# Side-chain swaps in a nanobody against a WPP domain-containing protein

The target was a WPP domain-containing protein from Araucariaceae.

Target sequence: MAASQFSFSLWPPSERTRAAVVERMEKTLSSPSVLSKKYGQFDTEQAYSVAKRIEEEAFAASKDAATSESGDNGSHVLQFYSKEISKRMLEAAKSHASNQNTPHDNHSVSQEGAPNPATQASDS

Starting nanobody, numbered sequentially along the chain: EVQLVESGGGLVQAGESLRLSCAASGSIDDIITVGWYRQPPGKQREGVAAIIDPDNIQYAESVKGRFAISKANAKNTVYLQMNSLRPEDTAVYYCKVWGIFGGYWGQGTQVTVSS

The two are predicted to dock like this:
């Protein structure tokens, strides 16, 4: 976009960079960390799914924010991308904690169509 | 707050080598991208080398084949090996690190290459 005196640009990140970001987010969510200690550890499959969604949202928001240069080519946008990731990671962790504390829906069991109270049993 | 400290700069003759180091003085969240920039006298800061992802290393055309960027994760340290130095490589060299949760600049180290 806007050319400066730099010979390369940091934005946008390649697919490989984006995949590496997803993997690091997944590790943070599914391993012991300050975040998971407060809000509960995700299992690996959940962590990956959430990390992928967060990265896609952060990337999209960063494209919208890529409007002017401030210093190095792409450096400002990359910092914004990191900030969006951090914000969304915290939000996801808080949501995870809330779901752990509330009763789940009537998915838990039995056959369909039964009006029996067993469809409301939680087993968690 | 994290500080990045560059070292290894100095005065050398054309054709010689230097290795710059950039060490973090605090805890850095997982590193995504590292880079070296330089500001030649009277010119704007320019990119020199970056490790953008595990397999994507980029160099400015003017340094390809002469400079090599690397990192040592065990010490949170980034290196720039500079071989076959030329007078036009004279500049203040800065490292920059981006982690998932933020980015940081070093203070800069002077490299002067005499003819």
């Amino acid at each position: 976009m806007a050319a400066s005196q730099f010979s390369f640009s940091l934005w946008p990140p390649s697919e490989r960079t984006r995949a590496a970001v997803v993997e690091r987010m997944e590790k943070t969510l599914s391993s012991p960390s300050v975040l998971s200690k407060k809000y509960g550890q995700f299992d690996t499959e959940q962590a990956y799914s959430v990390a992928k969604r967060i990265e896609e949202e952060a990337f999209a928001a960063s494209k919208d924010a890529a409007t002017s240069e401030s210093g190095d080519n792409g450096s400002h946008v990359l910092q914004f991308y990191s900030k969006e990731i951090s914000k969304r990671m915290l939000e996801a962790a808080k949501s995870h904690a809330s779901n752990q504390n509330t009763p789940h829906d009537n998915h838990s069991v039995s056959q369909e169509g039964a009006p029996n109270p067993a469809t409301q049993a939680s087993d968690s | 707050e994290v500080q990045l400290v560059e070292s290894g700069g100095g005065l050398v003759q054309a054709g010689e080598s230097l290795r710059l180091s950039c060490a973090a003085s605090g805890s850095i969240d997982d590193i995504i991208t590292v880079g070296w920039y330089r500001q030649p006298p009277g010119k704007q800061r320019e990119g020199v080398a970056a490790i953008i992802d595990p397999d994507n290393i980029q160099y400015a055309e003017s340094v390809k084949g002469r400079f090599a960027i690397s990192k040592a994760n065990a010490k949170n340290t980034v290196y720039l090996q500079m071989n076959s130095l030329r007078p036009e490589d004279t500049a203040v060299y800065y490292c920059k690190v981006w982690g998932i949760f933020g980015g940081y600049w070093g203070q800069g180290t002077q490299v002067t290459v005499s003819s």

Every structure and effect reported here came from computation rather than measurement.

## I52T

Checked in silico, I52T in CDR2 looked like a wash. Isoleucine and the smaller, polar threonine both only grazed target Thr17. The pose shifted, with binder Gln58 gaining contact with target Ser9 and binder Asp30 losing its packing on target Arg24, changes that may have offset each other. The starting design remained the baseline.

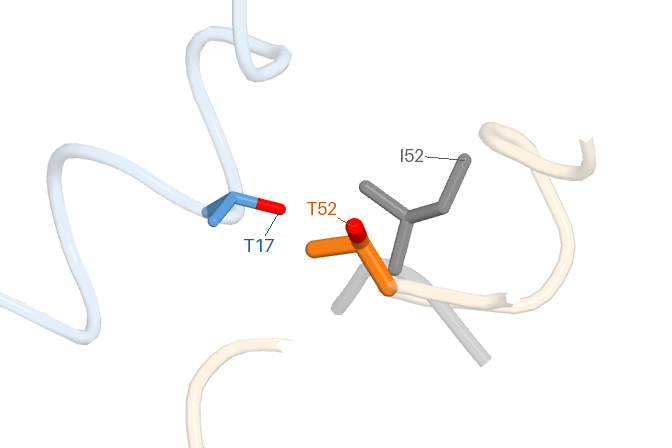
I52T beside target Thr17, with the old side chain in gray, the new one in orange and the target in blue. The close-ups each come from a single predicted structure, whose polar contacts are dashed; the text follows the consensus of the predictions, so the two can differ.

## G103S

With G103S in CDR3, the binder was predicted to rank alongside the baseline. Glycine had made no steady contact, and serine only brushed target Gln79, apparently too lightly to matter. The swap was not kept.

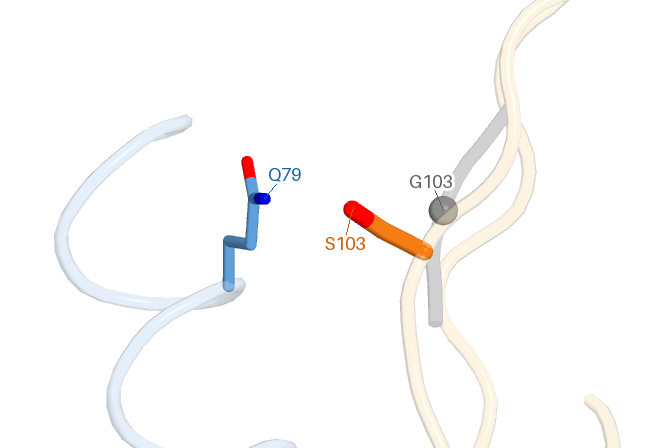
G103S beside target Gln79.

## F101Y

For the F101Y variant, predicted affinity rose. In CDR3, Phe101 had rested against target Ser86, whereas tyrosine lightly touched target Thr28, Ser82, Ser86 and Met89. Binder Asp30 lost its packing on target Arg24. A hydroxyl-bearing ring may suit this mix of polar and hydrophobic helical residues, although such faint contacts did not fully explain the gain. F101Y entered the baseline.

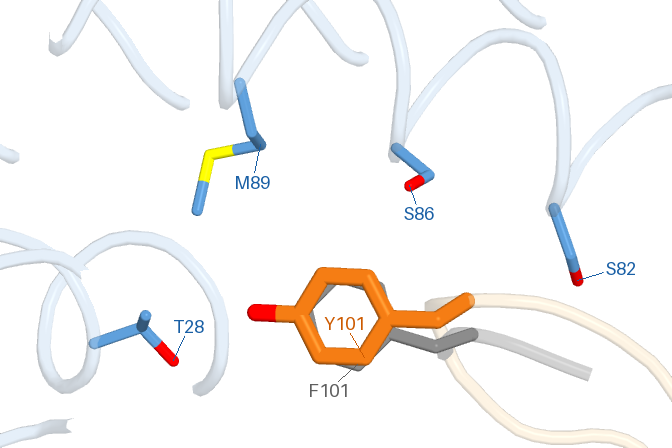
F101Y among target Thr28, Ser82, Ser86 and Met89.

## Q58D, I100H and Y101M

The variant carrying Q58D, I100H and Y101M lost much of its predicted affinity and was discarded. It could not be placed reliably on the target. In the baseline, Gln58 in CDR2 had leaned on target Phe8, and Ile100 in CDR3 on target Arg24. A charge beside phenylalanine, a polar ring in place of isoleucine and the removal of the tyrosine ring were all possible causes.

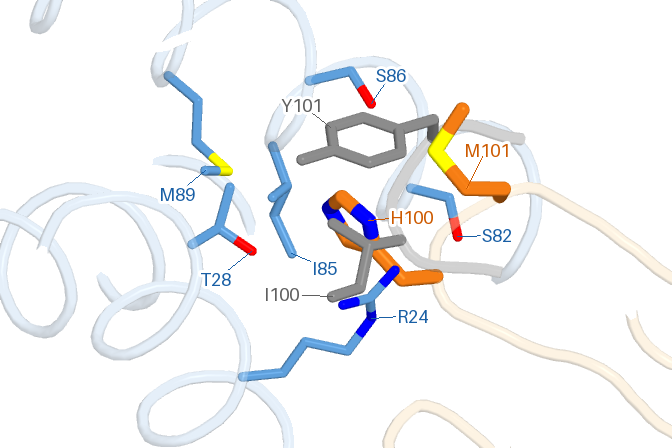
I100H and Y101M with target Arg24, Thr28, Ser82, Ile85, Ser86 and Met89.

## P54D and G102A

With P54D in CDR2 and G102A in CDR3, the modelled association seemed to improve. Asp54 gave up proline's faint contact with target Arg16, and Ala102, like glycine, only skimmed target Ser82. Elsewhere, binder Asp30 and Asp53 gained packing on target Arg24 and Thr17, respectively, while the backbone of binder Asp29 lost a hydrogen bond to that arginine. Replacing proline or glycine alters loop flexibility, so the benefit may have been indirect. Neither swap could be credited alone, and both were carried forward.

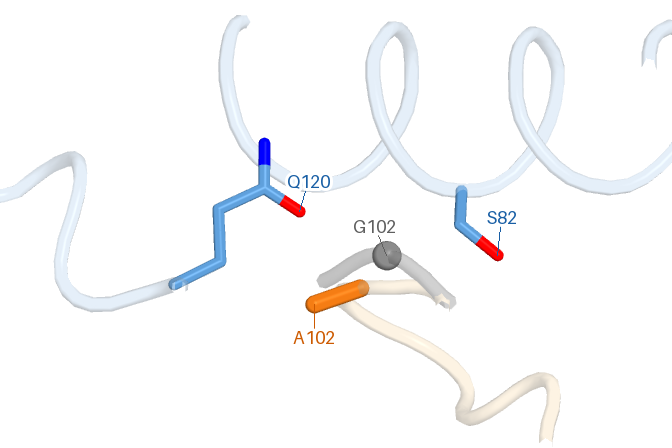
G102A with target Ser82 and Gln120.

## I100Q

In silico, I100Q looked like a major downgrade, and no dependable pose emerged. Ile100 had nestled against target Val21, Arg24 and Ile85, with its backbone hydrogen-bonded to target Ser82. The polar amide of glutamine was probably a poor match for this largely hydrophobic patch between helices. Isoleucine was retained.

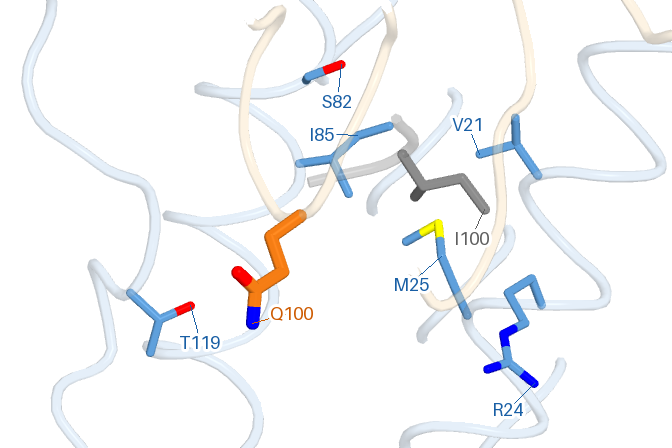
I100Q laid onto the earlier design's pose, near target Val21, Arg24, Met25, Ser82 and Ile85.

## T33E, G99M and Y101F

With T33E, G99M and Y101F, the binder was predicted to rank far below the baseline, which was kept. No reliable binding mode was found. Thr33 in CDR1 had bordered target Leu10 and Leu78, an unpromising setting for a charge. Gly99 in CDR3 had hydrogen-bonded through its backbone to target Ser82, where methionine might not fit. Tyr101 by then lay against target Ile85, Ser86 and Met89 and made a hydrogen bond to target Thr28 that phenylalanine could not supply. The three effects were not separable.

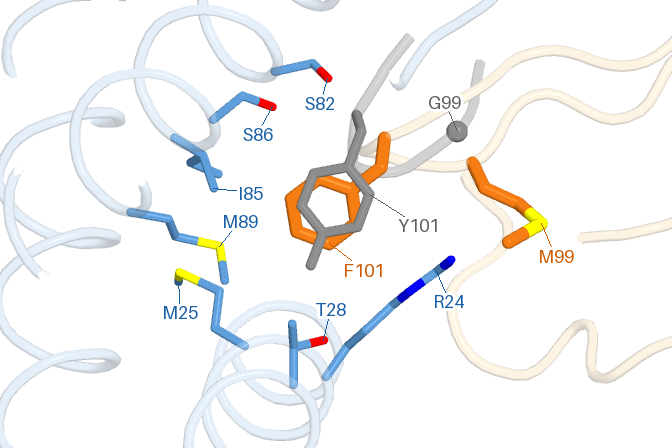
Y101F and G99M near target Thr28, Ser82, Ile85, Ser86 and Met89.

## Y59T, K96H and G103D

For the variant combining Y59T, K96H and G103D, computed affinity stayed level. Position 59 in CDR2 remained at the edge of target Phe8. In CDR3, position 96 traded a faint contact with target Gln79 for one with target Leu10, and Asp103 settled against that glutamine. The pose moved: binder Trp98 exchanged contacts with target Leu10 and Ser75 for others with Tyr81 and Ser82, and binder Ile32 lost its packing on target Val21. Gains and losses may have cancelled, and none of the swaps was kept.

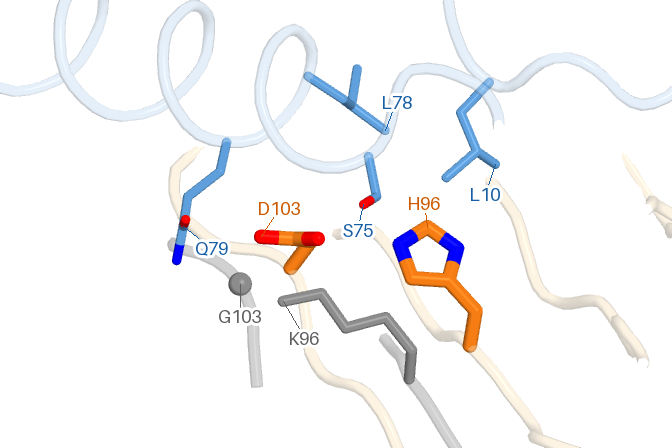
G103D and K96H with target Leu10, Ser75, Leu78 and Gln79.

## D30E, N56R and G103T

The variant with D30E, N56R and G103T gained predicted affinity and became the baseline. In CDR1, Glu30 preserved aspartate's packing on target Arg24 but not its salt bridge. Positions 56 and 103 had lacked steady contacts; Arg56 in CDR2 now grazed target Pro12, and Thr103 sat against target Gln79. A small, branched, polar side chain plausibly suited that glutamine, but its contribution was not isolated.

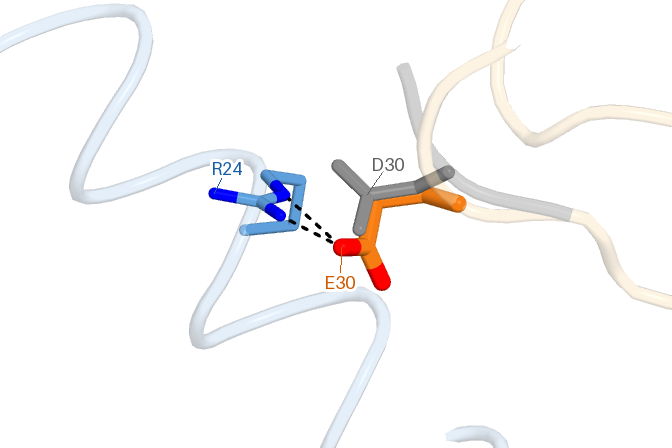
D30E beside target Arg24.

## Y101H

With Y101H, the modelled association seemed to deteriorate sharply. Histidine made a hydrogen bond to target Ser82, but forfeited tyrosine's bond to target Thr28 and its packing on Ile85 and Met89. Binder Asp53 gained contact with target Ser14, while binder Trp98 lost packing on target Ser75. The smaller, more polar ring probably could not span the two helices. Tyrosine stayed.

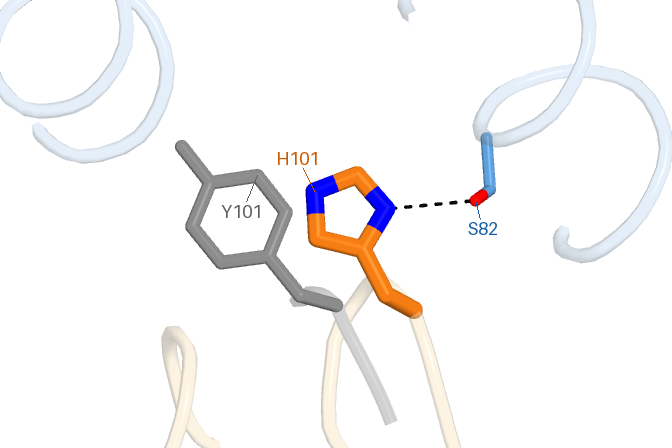
Y101H beside target Ser82, with the old binder laid onto the new pose.

## S27T, E30Q and Y101S

Checked computationally, the combination of S27T, E30Q and Y101S looked like a large downgrade and was dropped. In CDR1, position 27 still had no steady contact, and Gln30 maintained the packing on target Arg24. Ser101 rested on target Ser86 in place of tyrosine's contacts with Thr28, Ile85 and Met89. The pose shifted, and binder Ile100 lost its packing on target Ile85. The missing ring was a plausible cause, although the other swaps could have contributed.

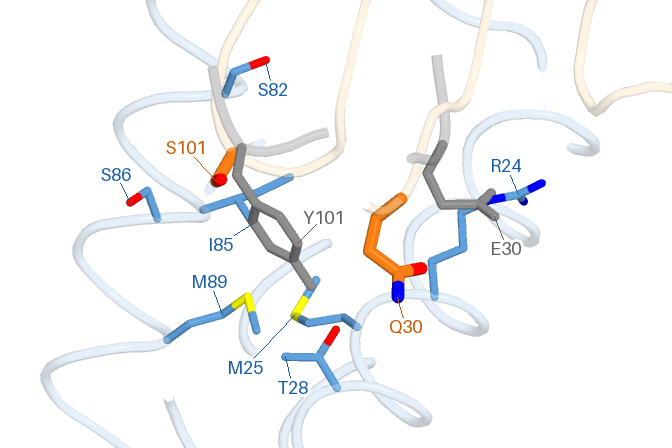
Y101S and E30Q near target Arg24, Thr28, Ile85, Ser86 and Met89.

## T103I

With T103I, the binder was predicted to rank below the baseline. Isoleucine lay against target Gln79 as threonine had, but binder Ile100 lost its packing on target Ile85, while the backbone of binder Tyr101 gained a hydrogen bond to target Ser86. The larger, nonpolar side chain may have suited the glutamine less well and nudged CDR3. Threonine was retained.

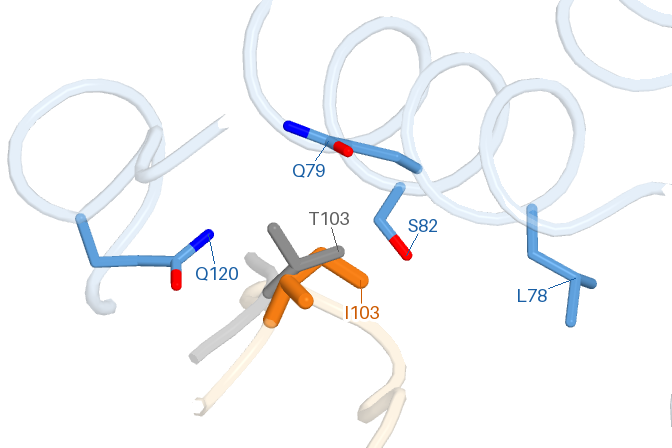
T103I with target Leu78, Gln79, Ser82 and Gln120.

## W98L, I100M and Y104I

For the variant bearing the CDR3 swaps W98L, I100M and Y104I, predicted affinity fell steeply, and the binder's placement became uncertain. Trp98 had covered target Leu10, Ser75 and Leu78 and hydrogen-bonded to the Ser75 backbone; leucine offered less surface and no side-chain donor. Flexible methionine replaced the branched isoleucine at target Val21, Arg24 and Ile85, whereas Tyr104 had made no steady contact. Disturbing two packing residues at once probably cost too much. The baseline was unchanged.

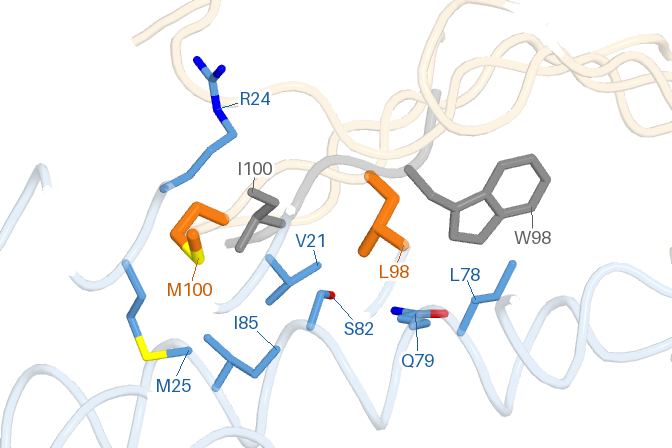
I100M and W98L near target Val21, Arg24, Leu78, Ser82 and Ile85.

## K96Y

The K96Y variant gained affinity in the prediction and was adopted. Lysine had scarcely reached target Gln79, whereas tyrosine lay against target Leu10 and Ser75. The pose shifted, and binder Tyr37, in the framework, gained packing on target Phe8 and Leu10 and a hydrogen bond to the backbone of target Asn73. Binder Trp98 ceded its packing on Leu10 and Ser75, and binder Gly99 lost its bond to target Ser82. A large ring seemed to extend the interface toward the framework. The smaller histidine, tried only alongside other swaps, had merely grazed the same leucine.

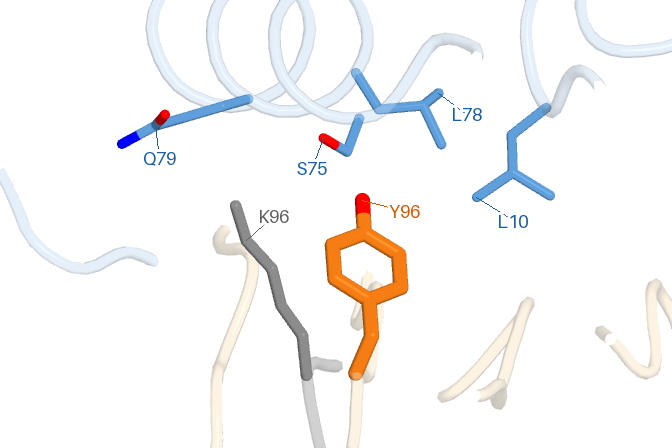
K96Y with target Leu10, Ser75, Leu78 and Gln79.

## Y101L, A102S and T103S

With Y101L, A102S and T103S, the computed association seemed to weaken greatly, and the swaps were rejected. Leu101 kept the contacts with target Ile85, Ser86 and Met89, but lacked tyrosine's packing on target Met25 and its hydrogen bond to Thr28. Position 102 still skimmed target Ser82, and Ser103 had only a slight hold on target Gln79. Binder Tyr37, Asp53 and Glu61 also lost contacts, although Asp53 gained a bond to target Ser14. Shorter side chains at 101 and 103 may have loosened the fit.

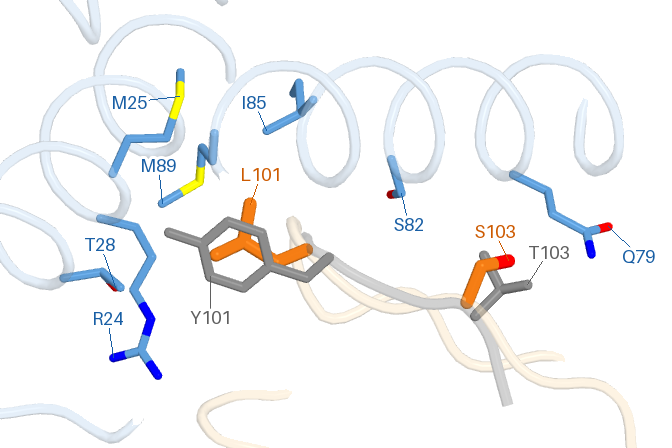
Y101L and T103S near target Met25, Thr28, Gln79, Ile85 and Met89.

## I31F

In silico, I31F in CDR1 looked like an upgrade, and it joined the baseline. Isoleucine had made no steady contact, and phenylalanine only brushed target Arg24. Binder Glu30 lost the packing and salt bridge it had by then with that arginine, and binder Thr33 lost packing on target Leu10. These contacts did not explain the gain.

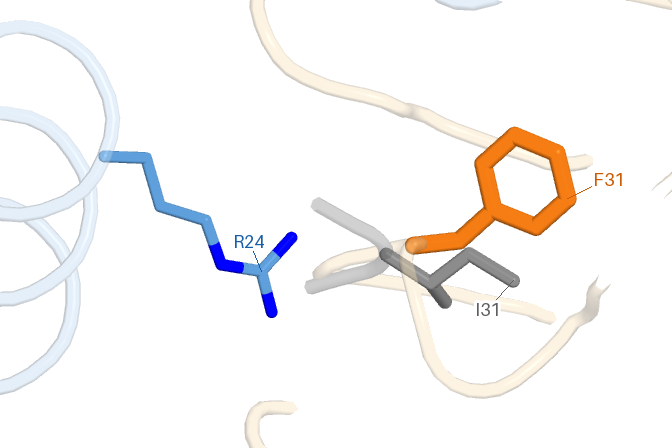
I31F beside target Arg24.

## Y101L

With Y101L alone, the binder was predicted to rank far below the baseline. The backbone hydrogen bond to target Ser86 survived, but the packing on target Met25, Thr28, Ile85 and Met89 disappeared, as did the bond to Thr28. Hydrophobicity alone appeared insufficient without tyrosine's reach and hydroxyl group. The swap was not kept.

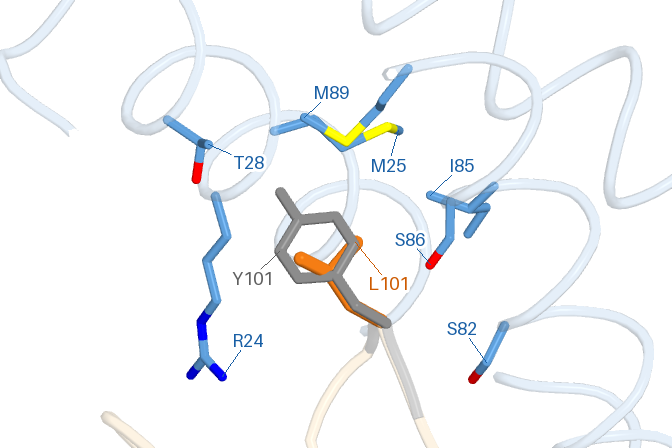
Y101L near target Met25, Thr28, Ile85, Ser86 and Met89.

## E30W, A50G and Y101K

For the variant with E30W, A50G and Y101K, predicted affinity fell sharply, and the baseline stood. Trp30 spread across target Thr17, Ala20, Val21 and Arg24, where glutamate had offered a backbone hydrogen bond to the arginine. In CDR2, Gly50 gave up alanine's packing on target Phe8, and binder Tyr37 lost its packing there too. Lys101 kept only the backbone bond to target Ser86. The added CDR1 contacts apparently could not offset the losses, although no swap was tested alone.

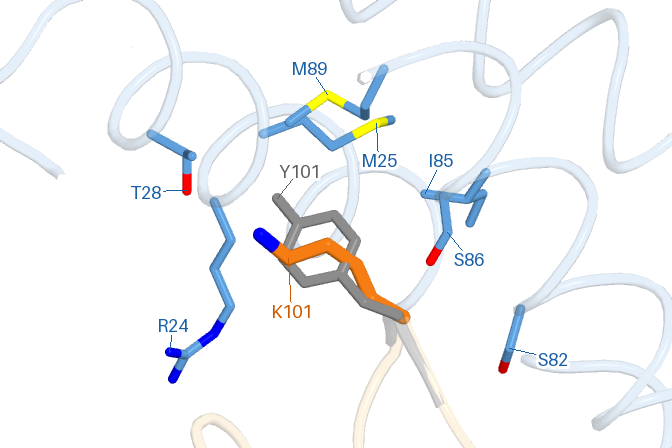
Y101K near target Met25, Thr28, Ile85, Ser86 and Met89.

## D30E, I31F, P54D, N56R, K96Y, F101Y, G102A and G103T together

The best design carried these eight swaps. It was predicted to bind far better than the starting nanobody, through a confidently modelled interface.

Final sequence: EVQLVESGGGLVQAGESLRLSCAASGSIDEFITVGWYRQPPGKQREGVAAIIDDDRIQYAESVKGRFAISKANAKNTVYLQMNSLRPEDTAVYYCYVWGIYATYWGQGTQVTVSS

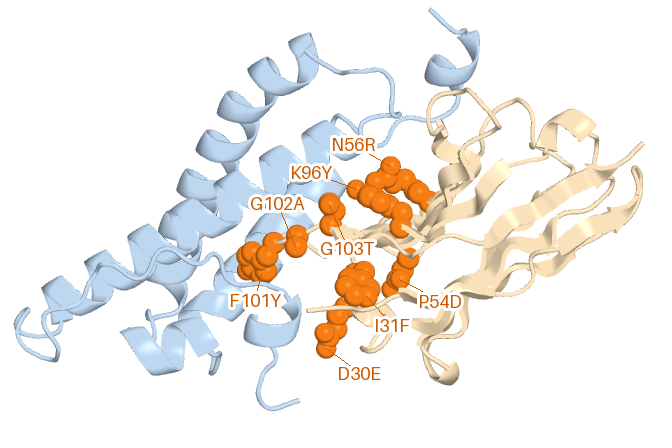
The whole final complex, with the target in pale blue, the binder in pale orange and side chains that differ from the start as orange spheres.

The predictions favored a binder whose CDR3 filled the surface between two target helices. The clearest preference was for tyrosine at binder position 101, covering target Met25, Ile85 and Met89 and hydrogen-bonding to Thr28. Position 100 favored a hydrophobic isoleucine against target Val21, Arg24 and Ile85, and position 96 a large aromatic ring against target Leu10 and Ser75. Binder Trp98 spanned target Thr17, Val21, Leu78 and Tyr81, although it was never swapped alone. At position 103, the small polar threonine was preferred over isoleucine beside target Gln79.

Around this core, binder Tyr37, Ala50 and Gln58 enclosed target Phe8, while binder Asp53, Asp55 and Arg56 made polar contacts with target Ser14, Arg16 and Thr17. Phenylalanine was favored at binder position 31 for reasons that remained unclear.

The predictions argued against a polar side chain at binder position 100 and against giving up Tyr101: histidine or leucine alone was very costly, phenylalanine ranked lower than tyrosine, and methionine, serine and lysine appeared only in combinations that fared far worse.